# Fitting an antibody to a bacterial SCP2 domain

The surface this antibody covers is mostly helical, with a short loop running through it and lysines and glutamates lying beside nonpolar methionines and leucines. It belongs to the target, a bacterial SCP2 domain-containing protein.

Target sequence: MAKFMSTEWIRLVGKQWDTHPEIQKDLKNFNATWEYYIEDRPDIPHVMLFCKAGKVIYAGPSDGRRRDFIMWTSMDNWKKILSGEMSGKAALMTRKLKFKGSMMTAMKYMTPFNIHLSILGEIPVDFDI

Starting antibody Fv: VH: QVQLQQSGPRLVRPSQTLSLTCAISGDSITTTGVGWSWIRQSPSRGLEWLGRTFPGFGGLNEYAVSVKSRITVNPDTSRNQFTLQLNSVTPEDTALYYCARNIEEDSRDYLDYWGQGTLVTVSS VL: QSALTQPASVSGSPGQSITISCTGTSSIVRRLKVLTWYQQHPDKAPKVLLYYASKRPSGVSSRFSGSKSGNTASLTISGLQAEDQADYHCSSRGYLDEVVFGGGTKLTVL

Backbone model:
Amino acid sequence: MAKFMSTEWIRLVGKQWDTHPEIQKDLKNFNATWEYYIEDRPDIPHVMLFCKAGKVIYAGPSDGRRRDFIMWTSMDNWKKILSGEMSGKAALMTRKLKFKGSMMTAMKYMTPFNIHLSILGEIPVDFDI
Amino acid sequence: QVQLQQSGPRLVRPSQTLSLTCAISGDSITTTGVGWSWIRQSPSRGLEWLGRTFPGFGGLNEYAVSVKSRITVNPDTSRNQFTLQLNSVTPEDTALYYCARNIEEDSRDYLDYWGQGTLVTVSS
Amino acid sequence: QSALTQPASVSGSPGQSITISCTGTSSIVRRLKVLTWYQQHPDKAPKVLLYYASKRPSGVSSRFSGSKSGNTASLTISGLQAEDQADYHCSSRGYLDEVVFGGGTKLTVL
Repeated sequence: MAKFMSTEWIRLVGKQWDTHPEIQKDLKNFNATWEYYIEDRPDIPHVMLFCKAGKVIYAGPSDGRRRDFIMWTSMDNWKKILSGEMSGKAALMTRKLKFKGSMMTAMKYMTPFNIHLSILGEIPVDFDI
Repeated sequence: QVQLQQSGPRLVRPSQTLSLTCAISGDSITTTGVGWSWIRQSPSRGLEWLGRTFPGFGGLNEYAVSVKSRITVNPDTSRNQFTLQLNSVTPEDTALYYCARNIEEDSRDYLDYWGQGTLVTVSS
Repeated sequence: QSALTQPASVSGSPGQSITISCTGTSSIVRRLKVLTWYQQHPDKAPKVLLYYASKRPSGVSSRFSGSKSGNTASLTISGLQAEDQADYHCSSRGYLDEVVFGGGTKLTVL
């Protein structure tokens, strides 16, 4: 199992993004960097994805480059999202999953992002971090 | 008290568009954390969710794969109502149609208030 | 084919306990934690009976309980009463965020 928010974990996330047909359906014009972190664990490094033309070309620790989107929440809320208890869409609507970035762009790609968040928990993950 | 009142024709001919309206009272269609769904029920397929809209979240729409190419769900925030349009109907679309409020908040993920139902027959 | 499978019918006698199963395919099994049960009397819309697999909304009798194990969620009705005769539907959310219903179970009280 990969530790949550580790380099190994985010690389598996990137692979999942690249290989899922419903995520990839309409992403030809999607170019973005986005970052995830745990709000109540500042000791855990942030991880990021860089996507070009819908495909992940970087997955790893945040490296100081400009980020188009940032998503963060508590460890408890991350566990609820990954378990499927809380959908990513519902978490964003109620601000349980916090977000910084262009809302217009996020709404345009909400379907692939919602699928992405809904299947993150299929990656075997260790939350003892 | 939240109430959903359905209206629309009960007979639709094959190849036409099925259109139904759901009027909401006791709640706002833009309430945070809720969506507004259409469901149908038939003896052969049981309950079948068709799609929903989230007017309080940028107007996001989600549709079942089985009807995605033919369905539109439109909110009308000024009238506090939403509509179903299902194009190119066949007799297989004959069913009892419901609208419902879709709670999607925290650990609650269900349809808590339903309309009265409209039996729609698709027949020549 | 639904990703949630229920028996077509179940029967029981007044005062007894009965259990209705809802079995998920691999695509939905992670979502059984947030499964909802609906009760539907004839000619009426479904009503939420349980959510989050086992929680009761206000006004639902404690005779209704829910559990899950592995790929199966269960609704148990204890102290069966004539008014429990209805259709029961399980529901959860698939990975495309769609709402999925089981095929429904007709409960007959003999």

Every structure and outcome here is a computed prediction, and none comes from a laboratory measurement. Antibody residues are marked VH or VL, and unmarked residues belong to the target. Numbering runs sequentially along each chain rather than following an antibody scheme.

## CDR-L1 and the surroundings of Lys89

What happens when the starting design takes VH Thr32Ala with VL Arg30His?

Result: The pair is expected to hurt badly. VH Thr32 only grazes Met93, whereas VL Arg30 hydrogen-bonds to the backbone of Leu82 and Ser118 and rests against Gly121 and Glu122. Histidine may be too short to do the same, but the variant cannot be placed reliably on the target, and neither change is isolated.

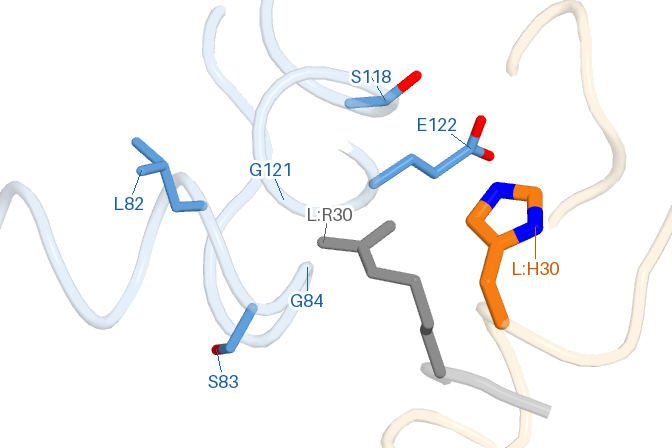
VL Arg30His near Leu82, Ser118 and Glu122, with the old side chain gray, the new one orange and target residues blue. In every panel, a dashed line is a polar contact in that particular model; the text goes by what most predictions agree on, which may be fewer bonds.

How does VL Arg30Leu/Val34Asn compare with the start?

Result: This is also expected to hurt greatly, and no dependable binding arrangement emerges. Leucine's side chain cannot donate arginine's hydrogen bonds, and asparagine puts a polar group where VL Val34 lies against Glu85. Either could contribute.

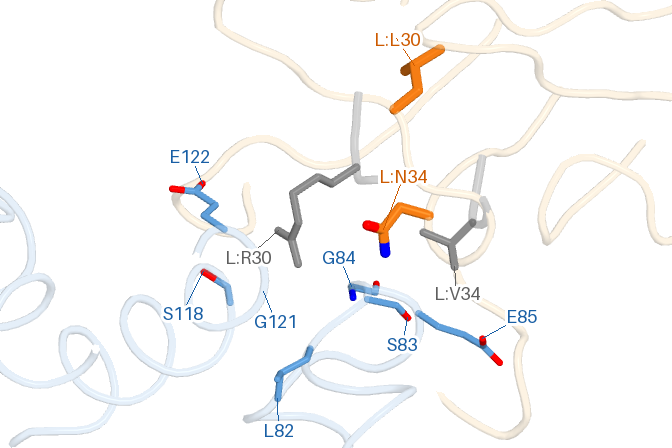
VL Arg30Leu/Val34Asn overlaid on the earlier design's pose, near Leu82, Glu85 and Ser118.

What about VH Glu104Ser with VL Arg93His/Asp97Thr?

Result: The combination is expected to hurt severely. VH Glu104 and VL Asp97 each start with a salt bridge to Lys89, and VL Asp97 also hydrogen-bonds to Asn114. Neutral replacements cannot supply that charge pairing, and VL Arg93, close to the same lysine, goes too. The variant's position is too uncertain to show which loss matters.

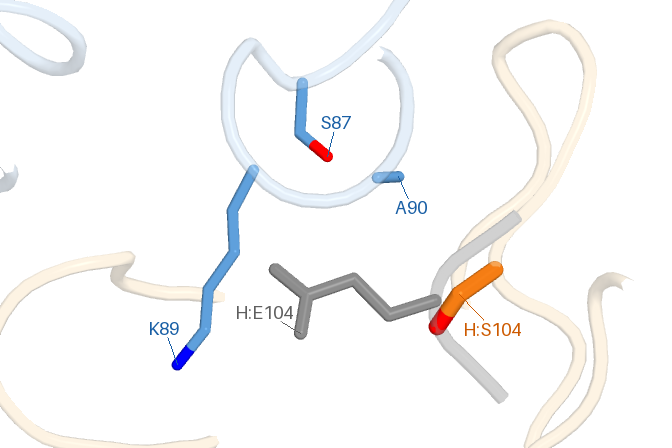
VH Glu104Ser beside Ser87, Lys89 and Ala90.

What does VL Arg93Asp do alone?

Result: It is expected to hurt a great deal, leaving no trustworthy picture of the complex. Replacing a positive charge near Lys89 with a negative one looks attractive on paper, so the starting contacts do not explain this outcome.

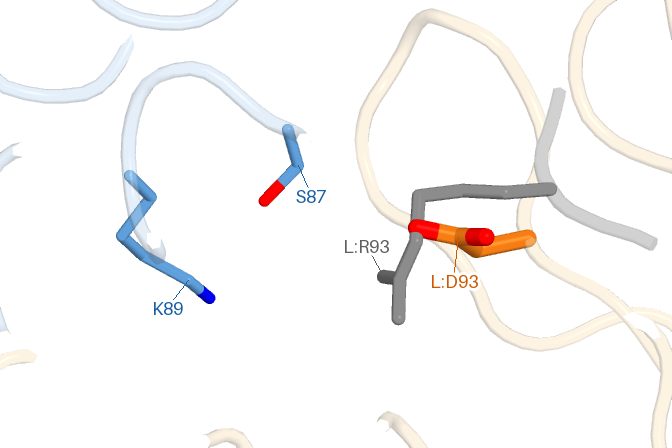
VL Arg93Asp beside Ser87 and Lys89.

How does VH Thr32Met with VL Arg30Tyr/Val34Glu fare?

Result: These changes are expected to hurt heavily, and their new contacts cannot be read with confidence. Tyrosine may fail to replace the backbone hydrogen bonds of VL Arg30, while VL Glu34 could repel Glu85. The start remains the best design so far.

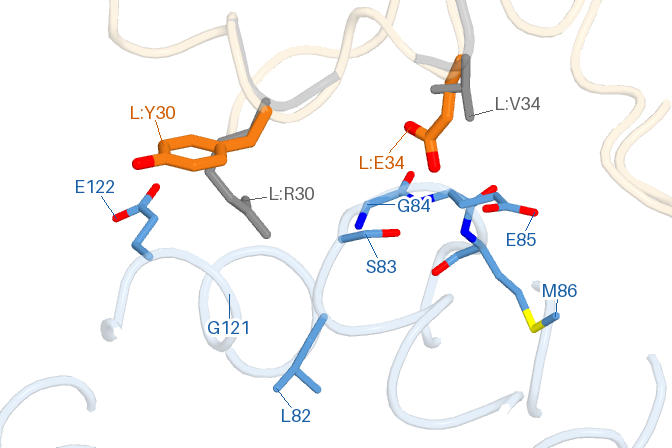
VL Arg30Tyr/Val34Glu overlaid on the earlier design's pose, near Leu82, Glu85 and Glu122.

## Around Glu85 and Met93

What follows from VL Val34Ile?

Result: It is expected to make little difference and is not kept. Isoleucine sits against Glu85 as valine does, suggesting that either branched nonpolar side chain fits. Elsewhere, VL Lys33 settles against Glu85 and VL Asp97 loses its packing with Asn114.

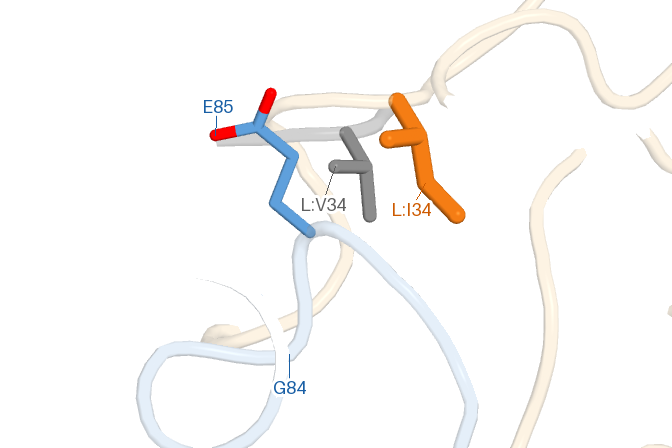
VL Val34Ile next to Gly84 and Glu85.

And from VH Thr32Val?

Result: This is expected neither to help nor to hurt, so the start stands. Valine is about the size of threonine and likewise only brushes Met93. VL Lys33 again gains packing with Glu85, while VL Tyr95 loses touch with His20 and VL Leu96 with Glu22.

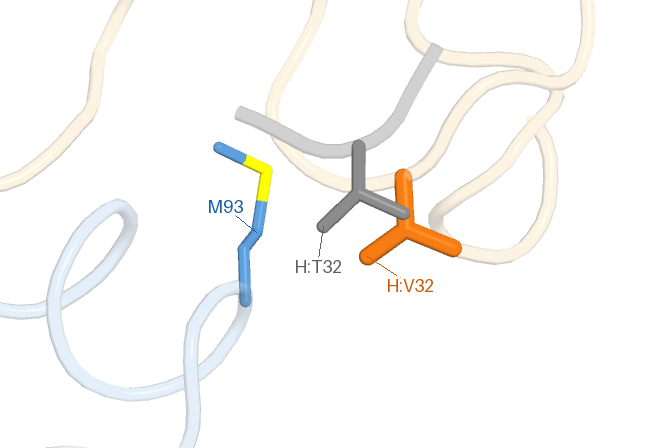
VH Thr32Val next to Met93.

What is the effect of VH Gly33Ala/Asp106Glu?

Result: The pair is expected to help and becomes the best design so far. VH Asp106 forms a salt bridge with Lys96, and the longer glutamate keeps it while also reaching Lys80. VH Ala33 skims Met93, as glycine does, and now Thr94 too. The added charge pairing is a plausible cause, although neither change is tried alone.

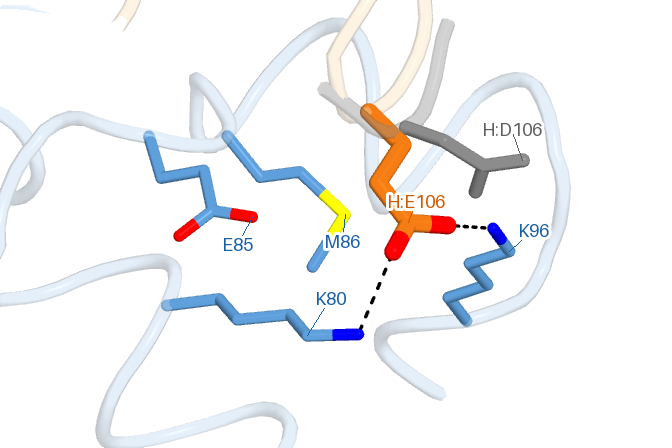
VH Asp106Glu among Lys80, Glu85, Met86 and Lys96.

## CDR-H2, CDR-H3 and the light-chain loops

With that pair carried forward, what comes of VH Leu60Phe with VL Arg30Gly/Leu96Gly?

Result: The variant is expected to hurt sharply and finds no convincing position on the target. The glycines remove the side chains through which VL Arg30 meets Leu82, Gly121 and Glu122, and VL Leu96 meets Glu22 and Ile115. They may also loosen the loops. The effect of a ring replacing VH Leu60, which touches Lys89 and Met110, cannot be separated out.

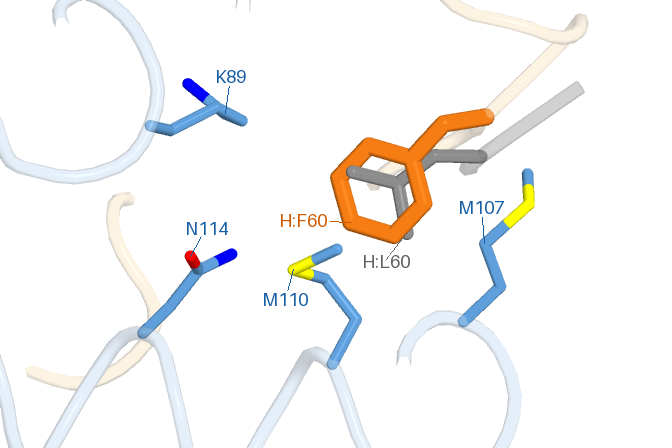
VH Leu60Phe near Lys89, Met107, Met110 and Asn114.

What if the changes are VH Glu104Asp with VL Lys33Asn/Leu96Arg?

Result: They are expected to hurt and are dropped. The shorter VH Asp104 keeps a hydrogen bond to Ser87 but loses the salt bridge to Lys89. VL Asn33 trades a salt bridge with Glu85 for a hydrogen bond to the Ser83 backbone. VL Arg96 pairs with Glu22 in place of leucine's packing, and VL Arg30 lets go of Leu82 and Gly121. Together, the losses appear to outweigh the gains.

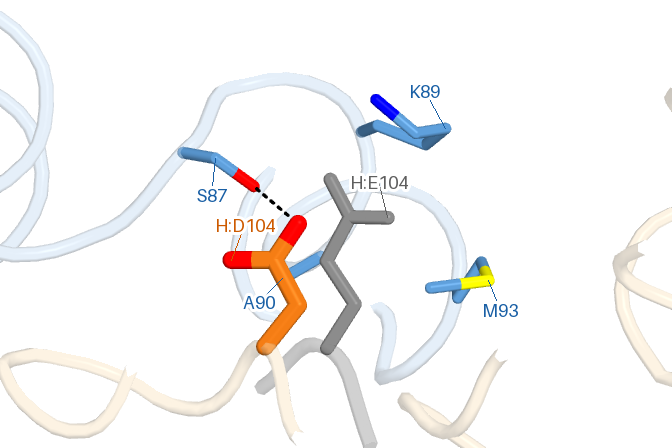
VH Glu104Asp near Ser87, Lys89, Ala90 and Met93.

Where does VL Tyr95Arg lead?

Result: It is expected to help, giving a new best design so far. The tyrosine lies against Ile119, with a backbone hydrogen bond to Ser118. Arginine lacks that bond but keeps the Ile119 contact and adds packing and a salt bridge with Glu122. Its long stem and charged tip seem to suit this mixed patch, even though VL Leu96 parts from Glu22 and Ile115, and VH Phe57 from Met107.

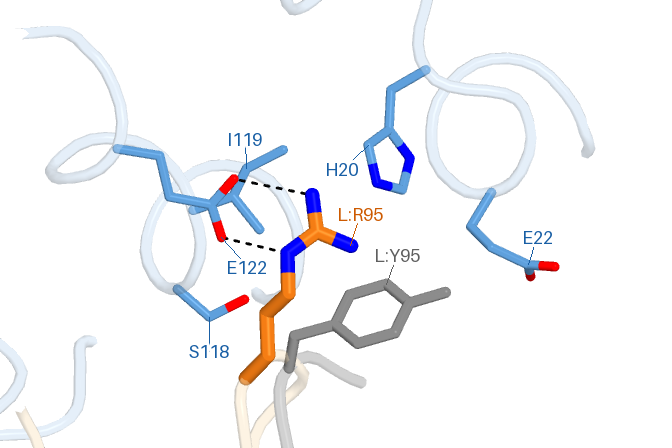
VL Tyr95Arg near Ser118, Ile119 and Glu122.

## From the Gly84 loop to Met110

Building on that design, how does VH Thr32Ile/Asn102Gln/Glu104Phe do?

Result: The set is expected to help and is carried forward. VH Phe104 gives up glutamate's bonds to Ser87 and Lys89 and lies against Ala90 and Met93. VH Ile32 makes firm contact with Met93, which threonine scarcely reaches, while VH position 102 has no lasting target contact before or after. Elsewhere, VL Arg93 gains a hydrogen bond to the Glu85 backbone, and VL Asp97 gains one to Ser87.

Covering the nonpolar patch probably contributes, though no single change can take the credit. The variant does show that an acid at VH position 104 is dispensable in this setting.

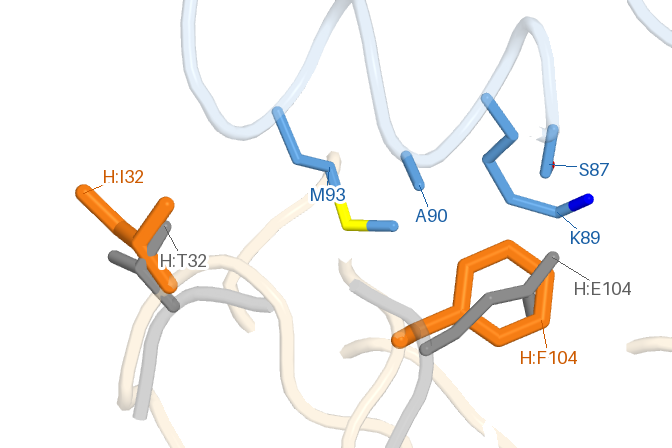
VH Thr32Ile/Glu104Phe near Ser87, Lys89, Ala90 and Met93.

What happens when VL Arg93Gln is added?

Result: This change is expected to hurt greatly and is not kept. In the best design so far, VL Arg93 hydrogen-bonds to the backbone of Gly84 and Glu85 and leans on Ser87. Glutamine holds no stable contact, and the hydrogen bonds from VL Arg30 to Gly121 and from VL Asp97 to Ser87 also disappear. A need for arginine's reach and hydrogen-bond donors would fit the aspartate and histidine variants too.

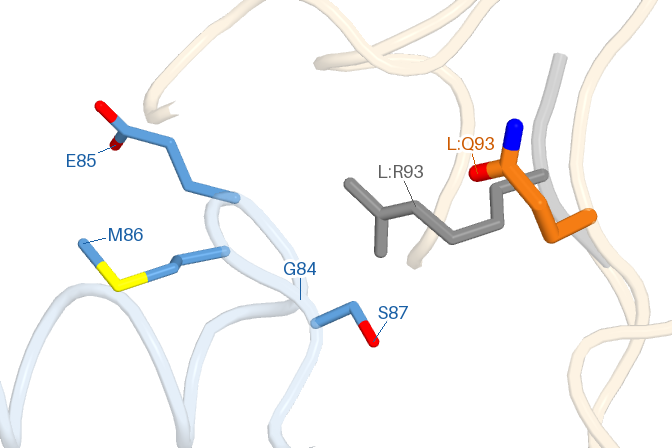
VL Arg93Gln beside Gly84, Glu85, Met86 and Ser87.

How does VH Leu60Trp compare with the best design so far?

Result: It is expected to leave things about level, and leucine stays. Tryptophan keeps the Met110 contact and exchanges Lys89 for Thr111 and Asn114, while VL Arg30 loses its hydrogen bond to Gly121. There seems to be room for a large ring here, but no net benefit.

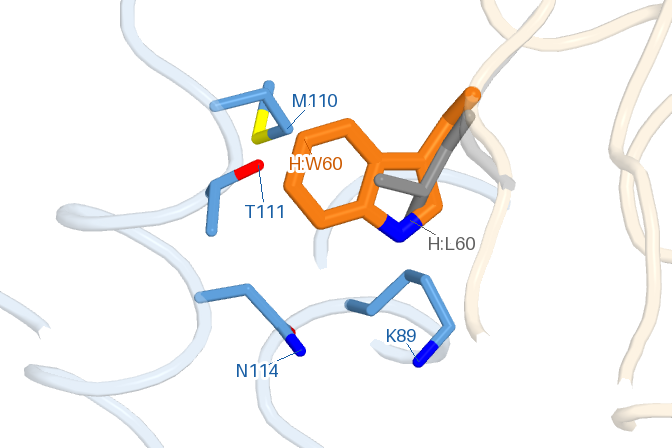
VH Leu60Trp near Lys89, Met110, Thr111 and Asn114.

## The whole interface

The best design overall carries VH Thr32Ile/Gly33Ala/Asn102Gln/Glu104Phe/Asp106Glu and VL Tyr95Arg. Together these changes are expected to help greatly relative to the start, and the interface is modelled with confidence.

Final design: VH: QVQLQQSGPRLVRPSQTLSLTCAISGDSITTIAVGWSWIRQSPSRGLEWLGRTFPGFGGLNEYAVSVKSRITVNPDTSRNQFTLQLNSVTPEDTALYYCARQIFEESRDYLDYWGQGTLVTVSS VL: QSALTQPASVSGSPGQSITISCTGTSSIVRRLKVLTWYQQHPDKAPKVLLYYASKRPSGVSSRFSGSKSGNTASLTISGLQAEDQADYHCSSRGRLDEVVFGGGTKLTVL

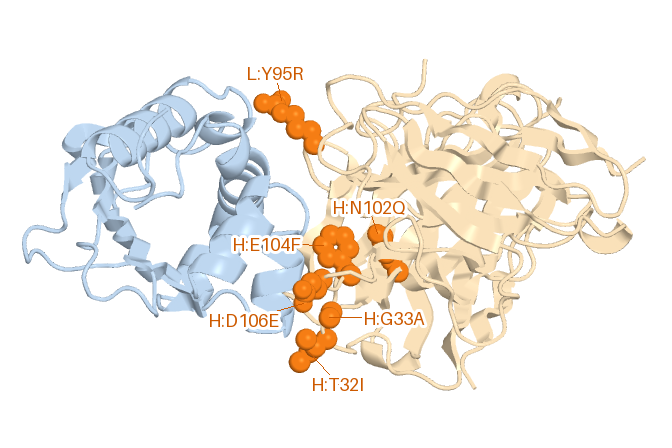
The whole final complex, with the target pale blue, the antibody pale orange and side chains that differ from the start as orange spheres.

The predictions favor arginines at VL positions 30 and 93, where they hydrogen-bond to the target's backbone. The evidence is firmest for VL Arg93, since VL Arg30 is only ever replaced alongside other residues. They also favor nonpolar cover around Ala90, Leu92 and Met93, supplied by VH Ile32, VH Phe54, VH Phe57 and VH Phe104, with leucine or tryptophan at VH position 60 against Met110.

Around that patch, the favored design matches charges: VL Arg95 with Glu122, VH Glu106 with Lys80, and VH Glu62 and VL Asp97 with Lys89. Glu85 takes a salt bridge from VL Lys33, a hydrogen bond from VL Tyr52 and packing from valine or isoleucine at VL position 34.

The predictions argue against replacing the backbone-binding arginines, even when one sits near a like charge. They also caution against preserving every salt bridge at all costs, since the favored design gives one up at VH position 104 and covers nonpolar surface instead.